Designing a Helical Minibinder for EthD

The target was the ethyl tert-butyl ether degradation protein EthD from Pseudomonadota: MIKMTLLIVRKAGTSFDEFKDYWVNKHLPIVQAVPEVAQYSRRYVQQYNTRSSPDHTPAAQFDGIAEAWFDSLEDALALVNSDNWINIIKKDDLNFLDVARTQMMLSEEKTFD

The starting design was an 88-residue minibinder: GKEKMKELFEEFLELFQDFISNTGSKNPDFLYNYIELYYISFLDELKVAIEEDEEEEEEELEEFMEELLEEFMEEAKEIVEEKIKKNQ

The site comprised target helix residues including I86, K90, K91, L94 and V99 to R101, with loop residues such as K11, A12 and D98. The binder met it with helix 1 (contacts from positions 11 to 15) and helix 2 (30 to 48). All structures and binding outcomes here were computed, not measured. Each variant was compared with its parent, the best design up to that point.

The first replacement, L15T, changed a binder leucine that lay against target A100. The variant was predicted to bind far more weakly. Threonine only grazed A100, suggesting that this short, polar side chain could not supply the leucine's nonpolar packing.

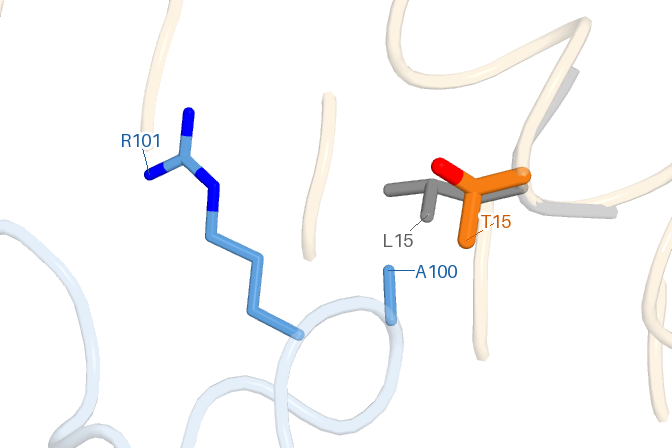
L15T near target A100 and R101, with the old side chain in gray, the new one in orange and target residues in blue. Dashes in these pictures mark polar contacts in a single prediction; a bond that most other predictions lack is treated as absent in the text.

Binder S41 rested on target D98 and hydrogen-bonded to the backbone of V99. S41N was predicted to be neutral. Asparagine kept these contacts and also bonded to the A100 backbone, so a slightly larger polar group apparently fitted without adding an advantage.

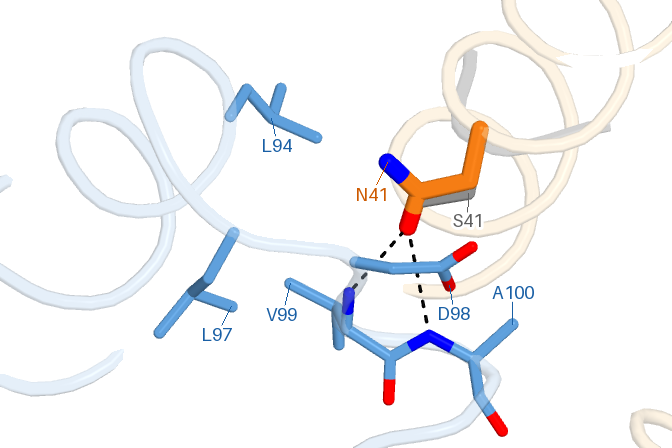
S41N beside target D98, V99 and A100.

E11D shortened the binder side chain that formed a salt bridge with target R101. Affinity was expected to change little. Aspartate scarcely reached the arginine, but its negative charge may have remained useful at a distance.

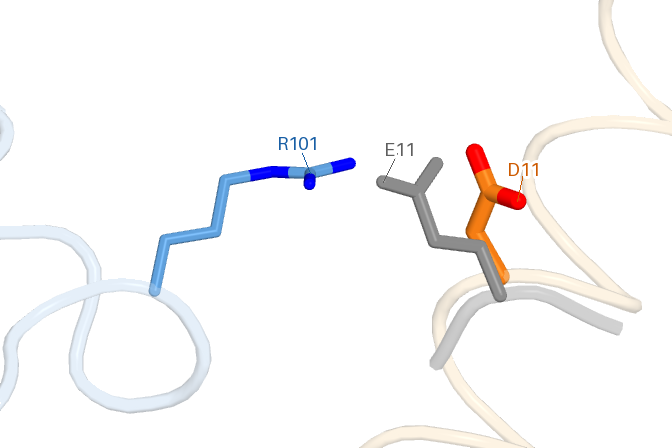
E11D and target R101.

In F12Q/L15E/N33Y/I40E, the original binder residues contacted target A100 and R101 (F12), A100 (L15), I86 (N33) and L94 (I40). The combination was predicted to be strongly deleterious. No reliable binding pose emerged, perhaps because three hydrophobic side chains had become polar or charged.

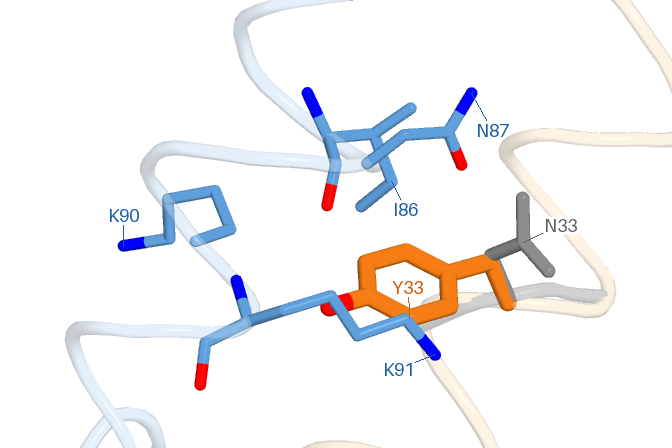
N33Y, overlaid on the parent's pose, near target I86, K90 and K91.

E36L/L37Y/I40L/E45D altered helix 2, where E36 paired with target K91, L37 touched K90, L94 and V99, I40 touched L94, and E45 paired with R101 close to D98. This variant was expected to reduce affinity. Y37 and D45 kept their partners, but the K91 salt bridge vanished and L40 hardly met L94. Binder L15, N33 and Y34 also lost their packing, suggesting a wider loosening.

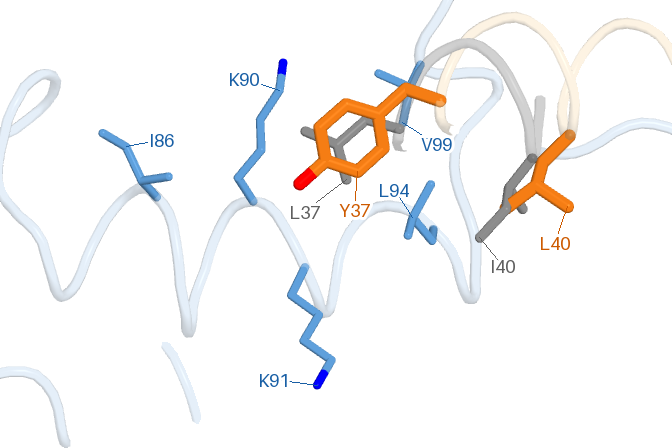
L37Y and I40L among target K90, K91, L94 and V99.

L15V/L37F/I40T/V48I reshaped the binder's nonpolar contacts with target A100, the K90, L94 and V99 patch, and A12. Much weaker binding was predicted. The complex could not be modelled with confidence; valine may have been too short at 15, as threonine seemed to be, but any of the replacements could have contributed.

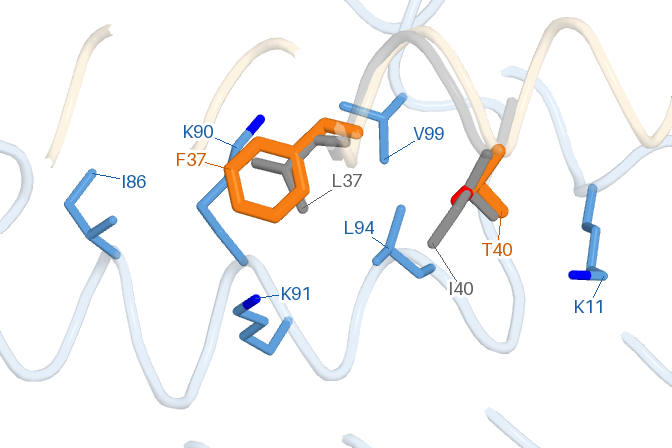
L37F and I40T near target K90, L94 and V99.

F12Y/F30I/Y38P/E45D changed binder residues facing target A100 and R101 (F12), I86 (F30), A100 (Y38), and D98 and R101 (E45). It was expected to hurt substantially. The binder found no settled position. Proline, which disrupts helical hydrogen bonding, was a plausible cause.

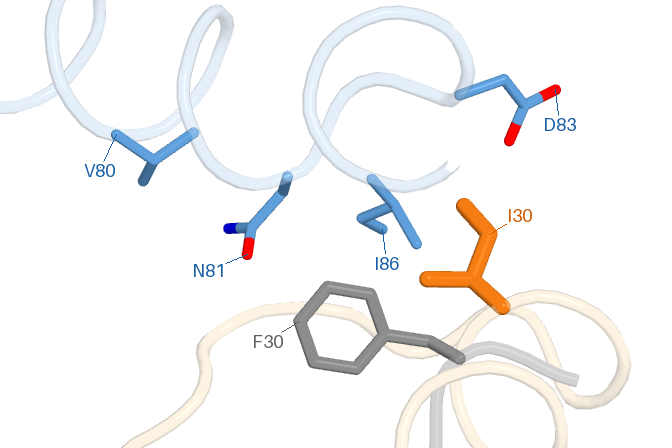
F30I near target V80, N81 and I86.

E11M exchanged the binder's salt-bridge partner for target R101 for an uncharged residue. The predicted loss of affinity was large. Methionine packed against R101, and binder S41 gained hydrogen bonds to D98 and the A100 backbone. Since aspartate had been tolerated, negative charge at 11 probably mattered more than direct contact.

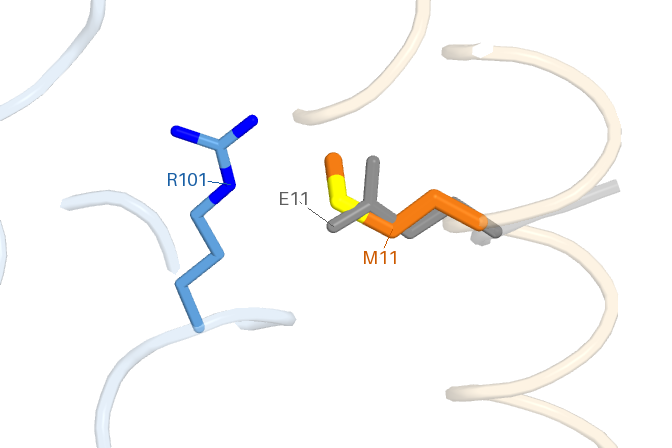
E11M beside target R101.

F30W/E36A/I40L/D44G replaced binder residues that packed on target I86 and L94 (F30, I40) or paired with K91 and K11 (E36, D44). The variant was far inferior by the score and had no dependable pose. Removing both acids and placing flexible glycine in a helix may each have been costly.

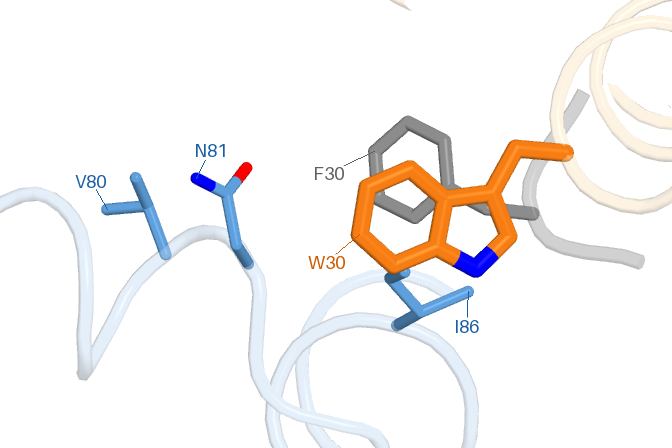
F30W near target V80, N81 and I86.

Binder E11 and E36 paired with target R101 and K91, while F30 and V48 touched I86 and A12. Changing them in E11Q/F30M/E36Y/V48H was expected to reduce affinity sharply. The pose became uncertain, consistent with a need for acidic partners, although the individual effects were not separated.

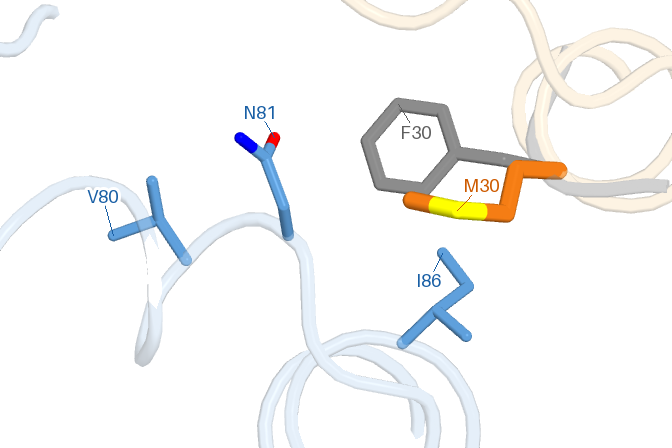
F30M, superimposed on the parent's pose, near target V80, N81 and I86.

F12L/I40L/D44E/E45R changed the binder's packing on target A100, R101 and L94, along with its salt bridges to K11 and R101. This set was predicted to bind much more weakly, and no convincing complex was obtained. Arginine at 45 might have suited D98 but repelled R101.

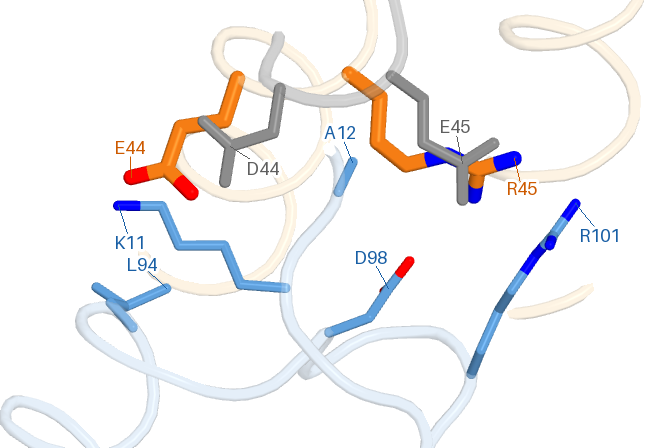
D44E and E45R near target K11, D98 and R101.

E45N removed the charge from a binder residue that was attracted to target R101 but lay close to the similarly charged D98. It was expected to enhance affinity and became the new parent. Asparagine hydrogen-bonded to both, and binder S41 gained bonds to D98 and the A100 backbone. A neutral amide could probably serve these oppositely charged neighbors without repelling either.

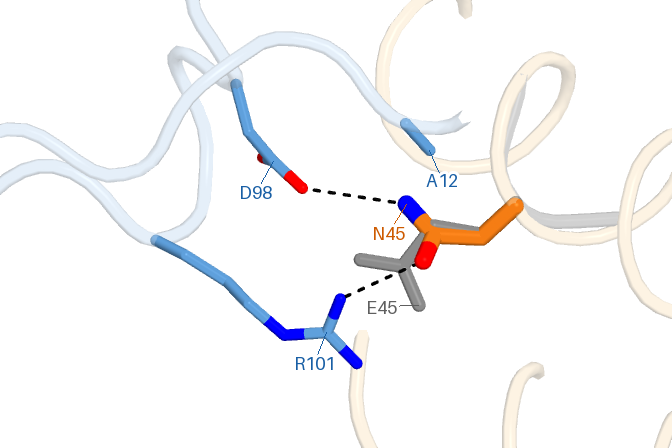
E45N with target A12, D98 and R101.

In this parent, binder L37 lay against target K90, L94 and V99. L37I was predicted to be deleterious. Isoleucine lost contact with K90, and binder S41 lost its bond to D98. Branching nearer the backbone may have worsened the fit in this setting.

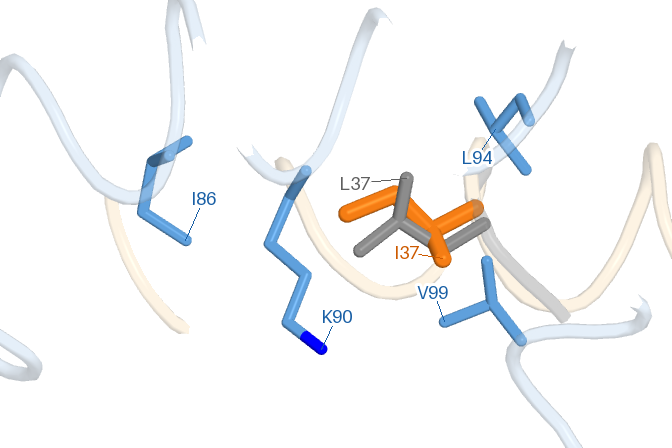
L37I among target K90, L94 and V99.

F12K/E14G/L37I/S41D combined that replacement with others. Binder F12 had packed on target A100 and R101, E14 had no lasting target contact, and S41 had bonded to D98 and the backbone of V99 and A100. The variant was predicted to bind more tightly, and all four replacements were carried forward.

K12 formed a salt bridge with target D98 and still touched A100, though it lay near the positive R101. I37 now reached K90 and K91 as well as L94 and V99. D41 kept the backbone bonds despite the nearby charge of D98, and G14 remained out of contact. Binder L15, Y34 and Y38 gained packing on R101, K90 and V99, respectively, while N45 lost its bond to D98. The fit of isoleucine thus seemed to depend on its surroundings, but no single replacement could be credited from this comparison.

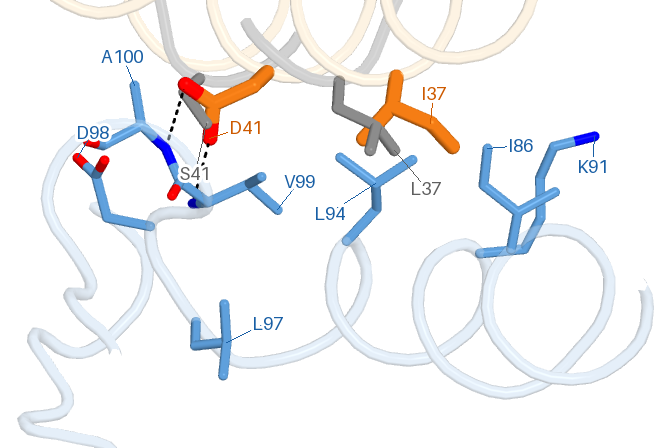
L37I and S41D near target K91, L94, D98, V99 and A100.

Binder N33 made only glancing contact with target I86 in the new parent. N33D left predicted affinity about the same and was not retained. Aspartate packed on I86, but a small polar group probably gained little from that hydrophobic surface.

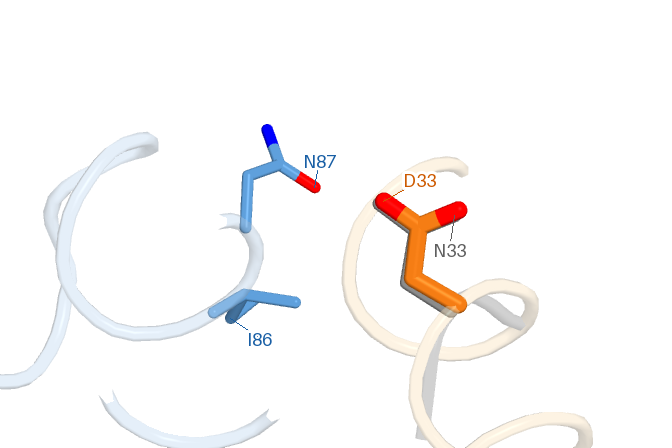
N33D near target I86 and N87.

L8E/E11K/I37Q/D44A changed binder L8, which brushed target R101, the acids paired with R101 and K11, and the isoleucine on the patch around L94. It was expected to hurt severely. No trustworthy pose remained; likely liabilities included a lysine facing R101 and a polar group on the nonpolar patch.

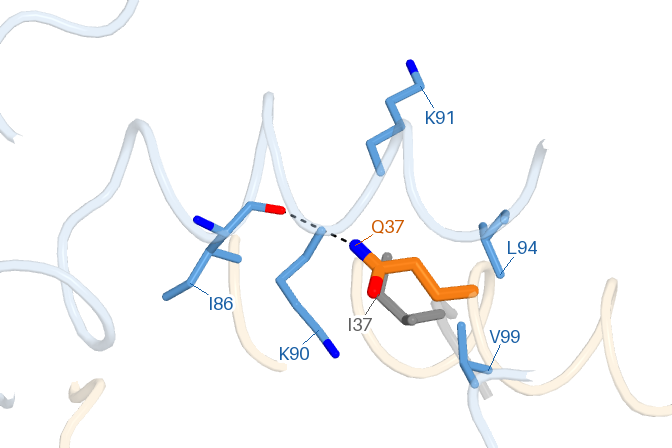
I37Q near target K90, L94 and V99.

K12F restored the original residue where binder lysine paired with target D98 and touched A100. Weaker binding was predicted. Phenylalanine packed on A100 and R101, and binder N45 regained its bond to D98, but the salt bridge disappeared, as did the packing of L15 on R101 and Y38 on V99. Lysine therefore contributed in this background, perhaps by offsetting the neighboring negative charges of target D98 and binder D41.

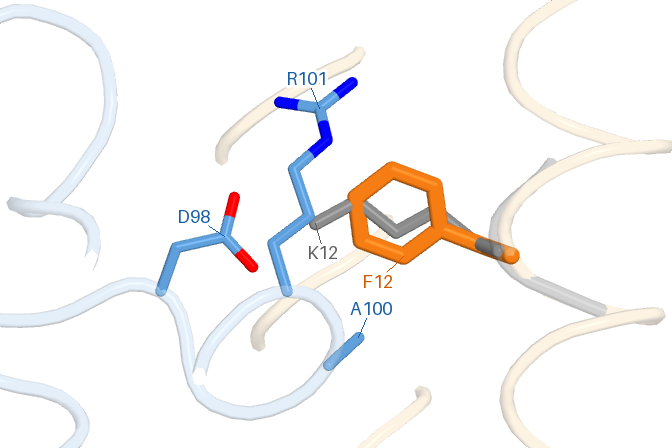
K12F with target D98, A100 and R101.

L8I changed the binder leucine at the fringe of target R101. The replacement was predicted to be neutral and was not kept. Isoleucine made no persistent contact, suggesting that the original one had mattered little.

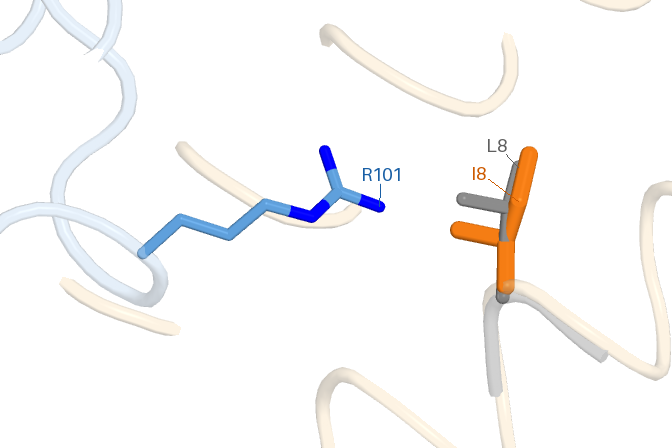
L8I near target R101.

In K12L/L15I/Y34V/V48F, the parent's K12 paired with target D98, L15 touched A100 and R101, Y34 touched I86 and K90, and V48 touched A12 and G13. A large reduction in affinity was expected. The binder's placement was unresolved, possibly reflecting the loss of the lysine's charge together with altered packing.

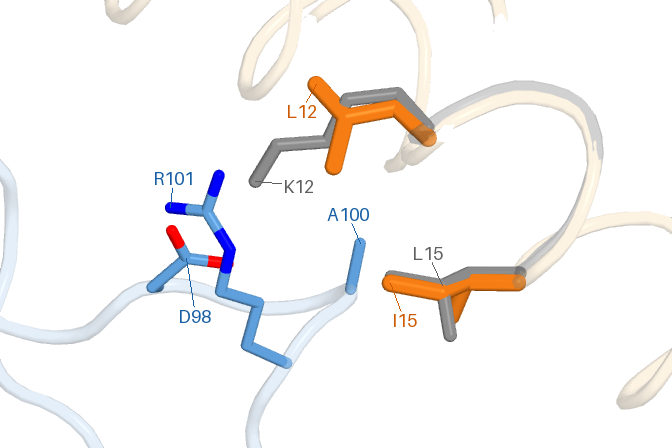
K12L and L15I, placed on the parent's pose, near target D98, A100 and R101.

The best design overall carried F12K/E14G/L37I/S41D/E45N. It had a confidently modelled interface and was predicted to bind far more tightly than the starting design.

Its sequence was: GKEKMKELFEEKLGLFQDFISNTGSKNPDFLYNYIEIYYIDFLDNLKVAIEEDEEEEEEELEEFMEELLEEFMEEAKEIVEEKIKKNQ

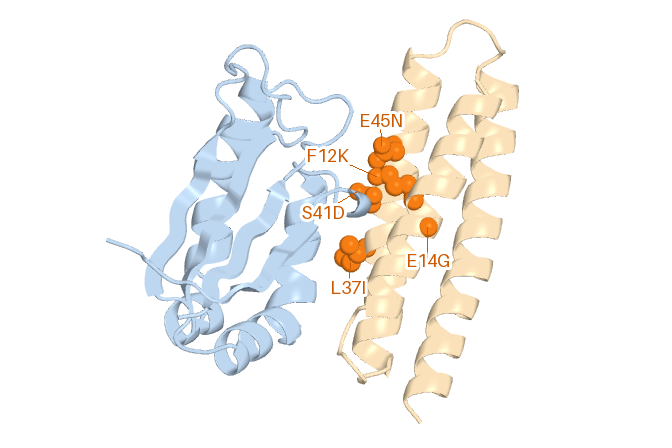
The final complex, with the target in pale blue, the binder in pale orange and side chains that differ from the start as orange spheres.

The predictions favored a nonpolar center bordered by matched charges. Binder L15 and Y38 covered the target's V99 to R101 stretch, I37 and I40 covered L94, Y34 met I86 and K90, and F30 and V48 packed at the ends, on N81 and S82 and on A12 and G13. Position 41 suited a small polar residue that could bond to the backbone of V99 and A100. Around target D98 and R101, the preferred binder residues were an acid at 11, a neutral amide at 45 and, in the final background, lysine at 12. Acids at 36 and 44 paired with target K91 and K11, though neither was tested alone.

The clearest changes to avoid were a short polar residue at 15 and loss of the negative charge at 11. Isoleucine at 37 was favored only in combination, and most variants that altered several interface residues together were predicted to bind much more weakly.